A nanobody against S-adenosylmethionine decarboxylase

The surface covered by this nanobody lay on S-adenosylmethionine decarboxylase from Pseudomonadota, and took in helices, a strand near the C-terminus and nearby loops. All structures and binding effects described here were computed, and none was measured in a laboratory.

Target sequence: MKRFAHSGLHLMANLHEVDPGLTLMTRVDDCQHFCRKVVSDAGLTIVGESFYGFGQGQGVTGALVLAESHLTIHTWPESRYVTLDVFVCNYQEDNSDKASHVFEAVIAAFSPGHVDRFEVQRA

Starting nanobody sequence: DVQLVESGGGLVQPGGSLRLSCAASGRTSSIIIMGWFRQAPGKEREFIGAINWKSGSTIYALSEKGRFTISRDNSKNTLYLQMNSLRPEDTAVYYCAALATKSSGYDYRRYWGQGTLVTVSS

In silico complex, binder last:
């Protein structure tokens, strides 16, 4: 398959029935460190990041900027809910397996009761 | 549907080892990822690690380092947790979980096993 600069895979999920007591849901440092580790272990390069915790048992919002891609995450402990986006560019190589690995690893750690999953090819 | 049955729990002395198994049945071809969790008395359920079912790639919780190993045997649809150098603080009910696609192809559903008790005590 020929790859173009704008080619990529965008994976999105709504995670429902998440335990609000998980530290990943409420502690910005735990969420940020876990997301960094998952992305780095998958072989994707992080070039920037921004994570913010709302404190006092409230949620976390965050993004990792990757070389030509990104990961975003938002947690709502009060709703037992998480949104997750993983986008990778397939310009230099096919990164679709890396994107799927990151996506599934993050989902596994949040242990949702069910997941609405969406996938978009960017071509 | 996916069914999960854990086994291998029991009483072990500090410094000992145990290997937990989780046999999956039903719509096993739909499994995307499997993982291990534990819940100690009076504590929240804690993620241990997971394995991508197709690729075999593993990820472990930040707190787990070097003592626990996750593996799988695809021919038996079985997930394993090898636990070494066990300590009293590892005492917990250990749960297997699977994340699998539904027939529609977009949604994932989580399945839990019933759990297996590991007690580490002198």
């Amino acid at each position: 398959m020929k790859r173009f600069a704008h080619s990529g895979l965008h994976l999105m999920a709504n995670l429902h029935e998440v335990d609000p007591g998980l530290t990943l849901m409420t502690r910005v440092d735990d969420c940020q460190h876990f997301c960094r580790k998952v992305v780095s272990d998958a072989g994707l390069t992080i070039v920037g990041e921004s994570f913010y915790g709302f404190g006092q048992g409230q949620g976390v919002t965050g993004a990792l900027v990757l070389a030509e891609s990104h990961l975003t995450i938002h947690t709502w402990p009060e709703s037992r809910y998480v949104t997750l986006d993983v986008f990778v560019c397939n310009y230099q190589e096919d990164n679709s397996d890396k994107a799927s690995h990151v996506f599934e690893a993050v989902i596994a750690a949040f242990s949702p009761g069910h997941v609405d999953r969406f996938e978009v090819q960017r071509a | 549907d996916v069914q999960l049955v854990e086994s291998g729990g029991g009483l072990v002395q500090p410094g000992g080892s145990l290997r937990l198994s989780c046999a999956a049945s039903g719509r096993t071809s739909s499994i995307i990822i499997m993982g291990w969790f534990r819940q100690a008395p009076g504590k929240e359920r804690e993620f241990i690690g997971a394995i991508n079912w197709k690729s075999g790639s593993t990820i472990y919780a930040l707190s787990e380092k070097g003592r626990f190993t996750i593996s799988r045997d695809n021919s038996k649809n079985t997930l394993y947790l090898q636990m070494n150098s066990l300590r009293p603080e590892d005492t917990a009910v250990y749960y297997c979980a699977a994340l699998a696609t539904k027939s529609s192809g977009y949604d994932y559903r989580r399945y839990w096993g019933q759990g297996t008790l590991v007690t580490v005590s002198s």

Residues were numbered sequentially along each chain, without an antibody scheme. Each step made replacements in the parent sequence, meaning the best nanobody so far.

The first step combined D107→T, Y108→F and R110→F in CDR3, and predicted binding deteriorated. Neither the start nor the variant could be placed reliably on the target, so contacts offered no explanation.

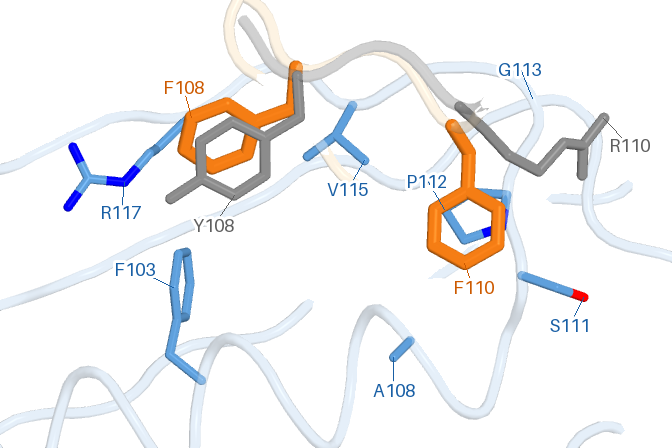
Binder R110→F and Y108→F near target S111, G113 and V115, with old side chains gray, new ones orange and target residues blue. In every panel, a dashed line is a polar contact in that particular model; a bond that most other predictions lack is treated as absent in the text.

The variant with N52→R in CDR2 and Y108→R in CDR3 was predicted to perform worse than the parent sequence. Both replacements added positive charge, but the binding geometry remained uncertain.

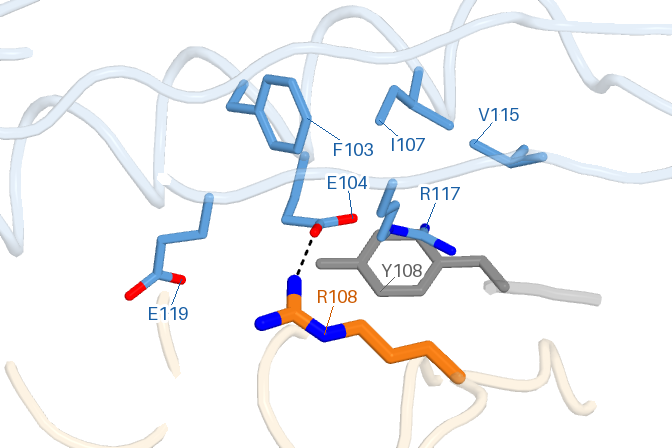
Binder Y108→R near target E104, V115 and R117.

For N52→Q with L99→S, the computed verdict was unfavorable. Lengthening the CDR2 amide while trading a CDR3 leucine for a small polar residue produced no dependable pose.

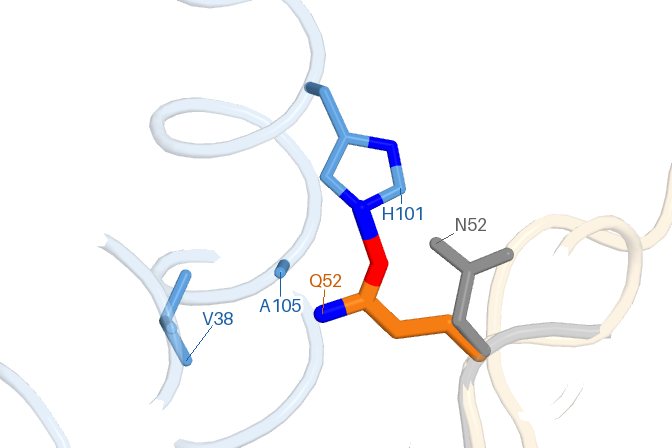
Binder N52→Q near target V38, H101 and A105, with the old binder laid onto the new pose.

With I59→L, D107→L and R110→Y, modelled binding weakened. This step reshaped a CDR2 side chain and removed opposite charges from CDR3, leaving the placement unresolved.

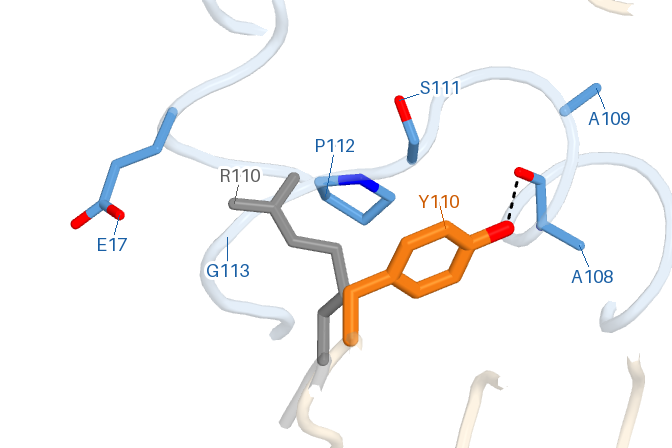
Binder R110→Y near target E17, S111 and P112.

The variant carrying I32→L and I33→V in CDR1, along with N52→V, was expected to bind less well than the parent sequence. The CDR1 changes were conservative, but no trustworthy structure showed which replacement mattered.

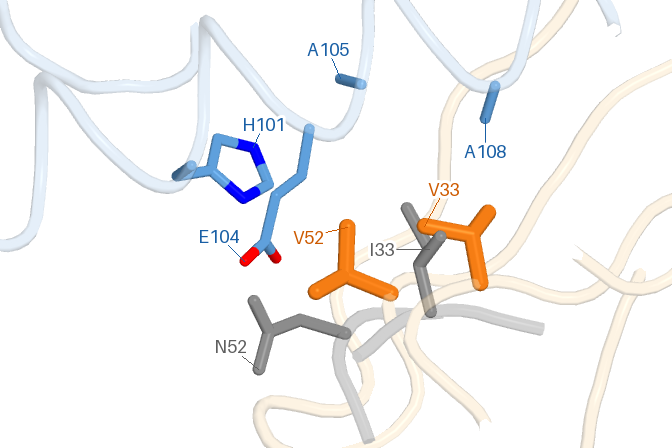
Binder I33→V and N52→V near target E104, A105 and A108.

N52→I was evaluated alone, and the prediction was unfavorable. Exchanging the amide for a branched hydrocarbon did not settle the nanobody on the target, and the start remained the parent sequence.

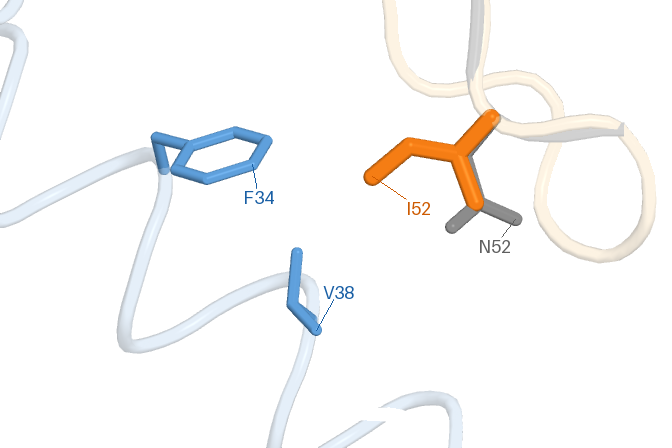
Binder N52→I near target F34 and V38, with the old binder laid onto the new pose.

With D107→T alone, predicted binding improved. A credible pose emerged, in which binder T107 rested against H114 on the target's strand. Target D116 lay nearby, so removing the aspartate may have relieved repulsion between like charges. The replacement was carried forward. It had also been part of the first step, which suggested that Y108→F, R110→F or both had outweighed its benefit there.

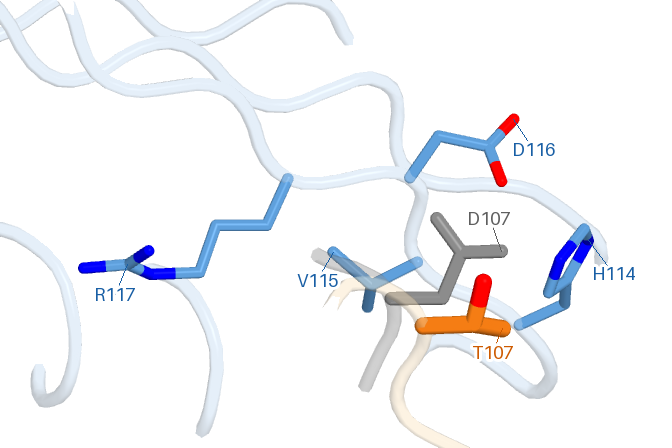
Binder D107→T near target H114, V115 and D116.

The L99→W, Y106→L and R110→T variant performed far worse than the parent sequence in the prediction, and lost its defined pose. Binder L99 had grazed target I107, P112 and V115, while binder Y106 had shared a backbone hydrogen bond with target R117. Binder R110 had lain along target S111 to G113, hydrogen-bonding to their backbone. Crowding by tryptophan or loss of the long arginine could have disrupted this arrangement, though neither was tested alone.

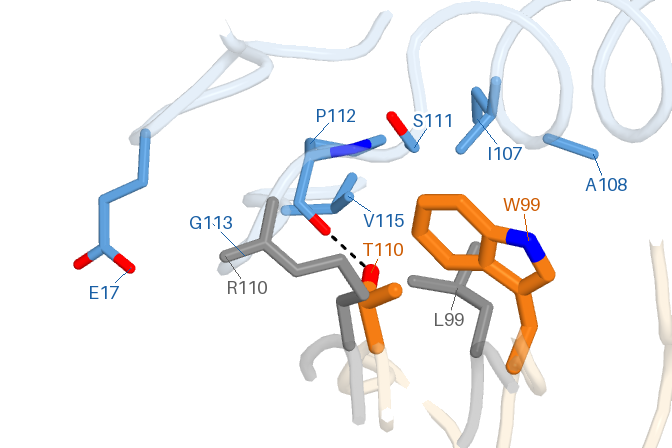
Binder R110→T and L99→W near target I107, S111, P112 and G113.

For I32→Y with N52→I, the computed verdict was strongly favorable. Binder I32 had only brushed target E104, whereas tyrosine packed against and hydrogen-bonded to target E104 and R117. Binder position 52 exchanged a hydrogen bond to E104 for packing against it. Elsewhere, binder T107 gained a hydrogen bond to target D116, and binder Y108 lost one to target R117.

Both replacements were kept. Tyrosine's reach across helix and strand offered a plausible explanation, but isoleucine could also have contributed, since its earlier setback came in a different parent sequence.

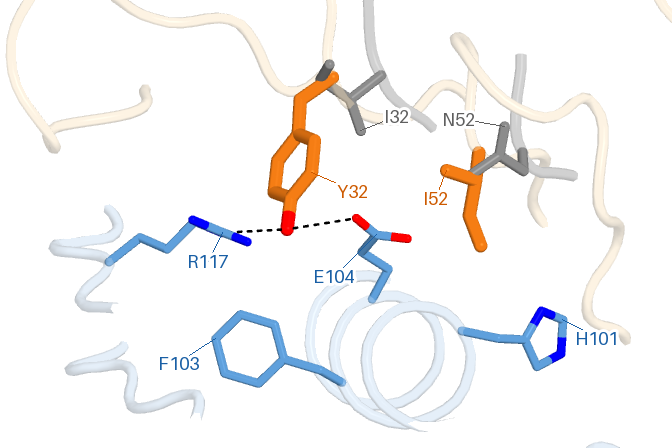
Binder I32→Y and N52→I near target E104 and R117.

With I33→N and R110→L, predicted binding fell sharply, and the placement became uncertain. Binder I33 had packed against E104 and A108 on the target's helix, a spot that probably suited hydrocarbon better than an amide. Leucine at binder position 110, meanwhile, offered no side-chain donor for the backbone of target S111. Either change might have caused the loss.

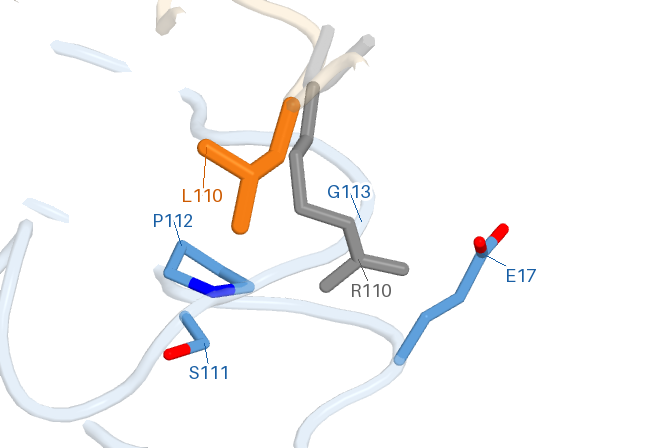
Binder R110→L near target S111, P112 and G113.

The I59→Y, T107→I and R109→E variant was predicted to outperform the parent sequence. Binder I59 had touched target A105, and the larger tyrosine covered A108 too. Binder R109 had skimmed target E17 and G113, whereas glutamate packed against target H114 and hydrogen-bonded to it. Isoleucine at binder position 107 gave up the hydrogen bond to target D116 and met the strand only lightly.

Other contacts shifted as well. Binder Y32 lost its hydrogen bond to target E104 but gained packing against target I107. In the framework, F47 moved from target A108 to L22 and S111, and F37 lost contact with target S111. All three replacements were carried forward, with their separate contributions unknown.

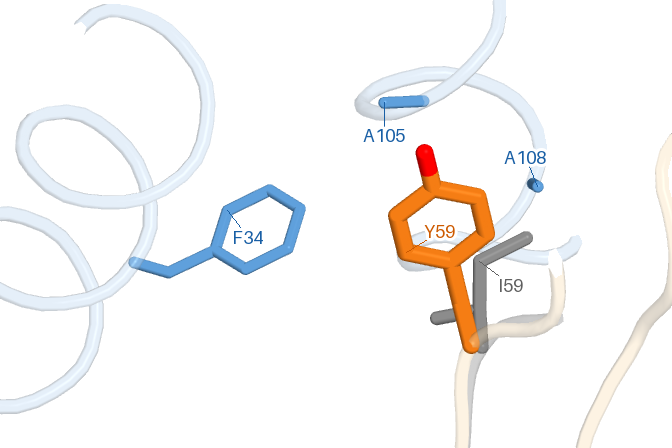
Binder I59→Y near target F34, A105 and A108, with the old binder laid onto the new pose.

Y32→W was evaluated next, and the prediction was neutral. Tryptophan kept tyrosine's packing against target E104 and I107, added F103 and R117, and hydrogen-bonded to E104. However, binder F47 lost contact with target L22, as did binder A50 with target A108. The local gains may have been offset by these losses, and tyrosine stayed.

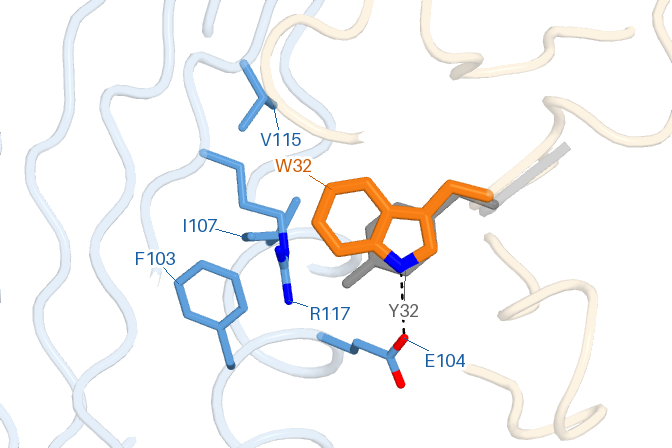
Binder Y32→W near target F103, E104, I107 and R117.

With S103→G, G105→P and E109→R, modelled binding held about steady. Before and after, binder position 103 made no lasting contact and position 105 only grazed target R117. Arginine at binder position 109 preserved the packing and hydrogen bond with target H114 and added a salt bridge to target E17. Reaching the histidine may therefore have mattered more than the sign of the charge. The parent sequence was retained.

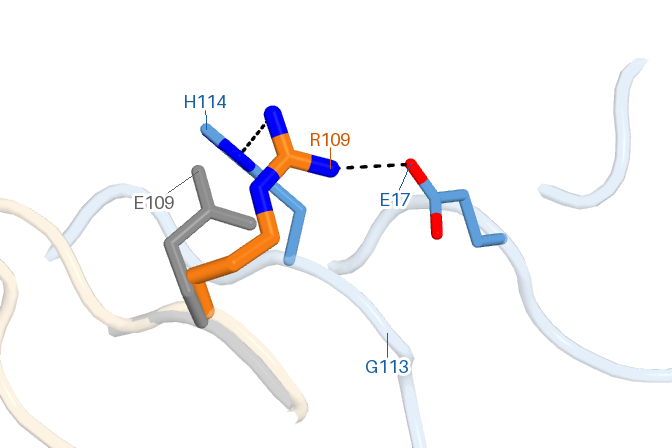
Binder E109→R near target E17, G113 and H114.

The A50→V variant was predicted to bind far worse than the parent sequence, and could no longer be placed reliably. Binder A50, in CDR2, had sat against target A108. Valine's extra methyl groups probably did not fit where the two proteins approached so closely.

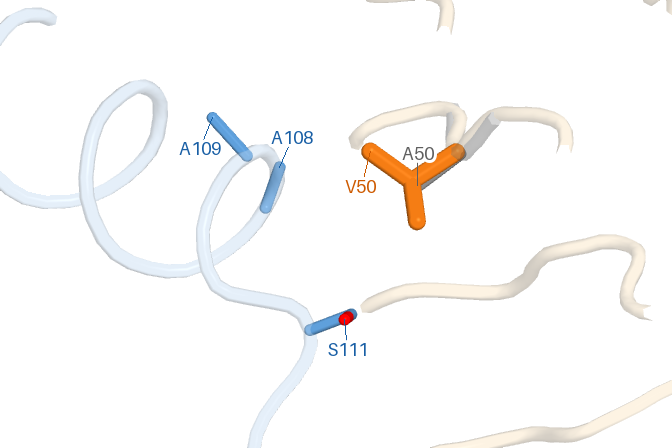
Binder A50→V near target A108, A109 and S111, with the variant laid onto the earlier design's pose.

For I52→N, G105→N and Y108→F, the computed verdict was strongly unfavorable, and no dependable pose remained. Binder I52 had rested on target E104, and binder G105 had brushed target R117. Binder Y108 had packed against target V115 and R117 and paired its backbone with V115. Phenylalanine could in principle preserve those interactions, and asparagine at position 52 had been compatible with an earlier pose, so the contacts did not identify a cause.

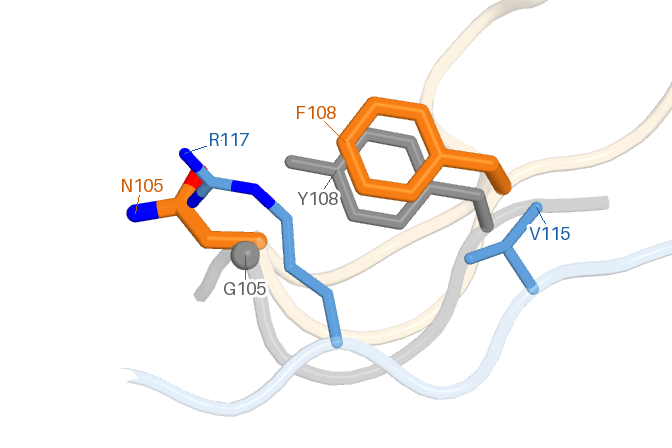
Binder Y108→F and G105→N near target V115 and R117.

The best design overall carried I32→Y, N52→I, I59→Y, D107→I (by way of threonine) and R109→E. Its predicted binding was far better than that of the start, and its interface was modelled with confidence.

Final sequence: DVQLVESGGGLVQPGGSLRLSCAASGRTSSIYIMGWFRQAPGKEREFIGAIIWKSGSTYYALSEKGRFTISRDNSKNTLYLQMNSLRPEDTAVYYCAALATKSSGYIYERYWGQGTLVTVSS

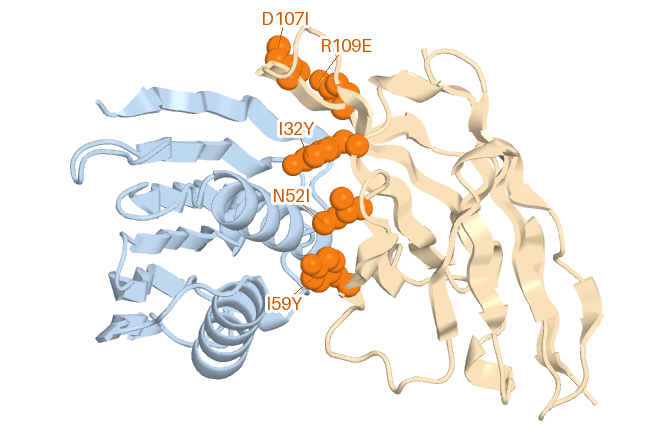
The whole final complex, with the target pale blue, the binder pale orange and side chains that differ from the start as orange spheres.

Against the target helix bearing E104, A105, I107 and A108, the predictions favored aromatic and aliphatic side chains on the binder: tyrosine or tryptophan at 32, isoleucine at 33 and 52, tyrosine at 59 and a small alanine at 50. Framework F47 extended this surface to target L22 and S111, and framework L62 to target L24 and D30.

Along the target's strand, they favored backbone pairing of binder Y106, Y108 and R110 with target R117, V115 and G113, respectively. They also favored uncharged threonine or isoleucine at binder position 107, and a residue at 109 able to hydrogen-bond to target H114. The clearest things to avoid in the binder were aspartate at 107 and added bulk at 50. Every variant that replaced binder I33, L99, Y108 or R110 was also predicted to bind worse, although those positions were only ever changed alongside others.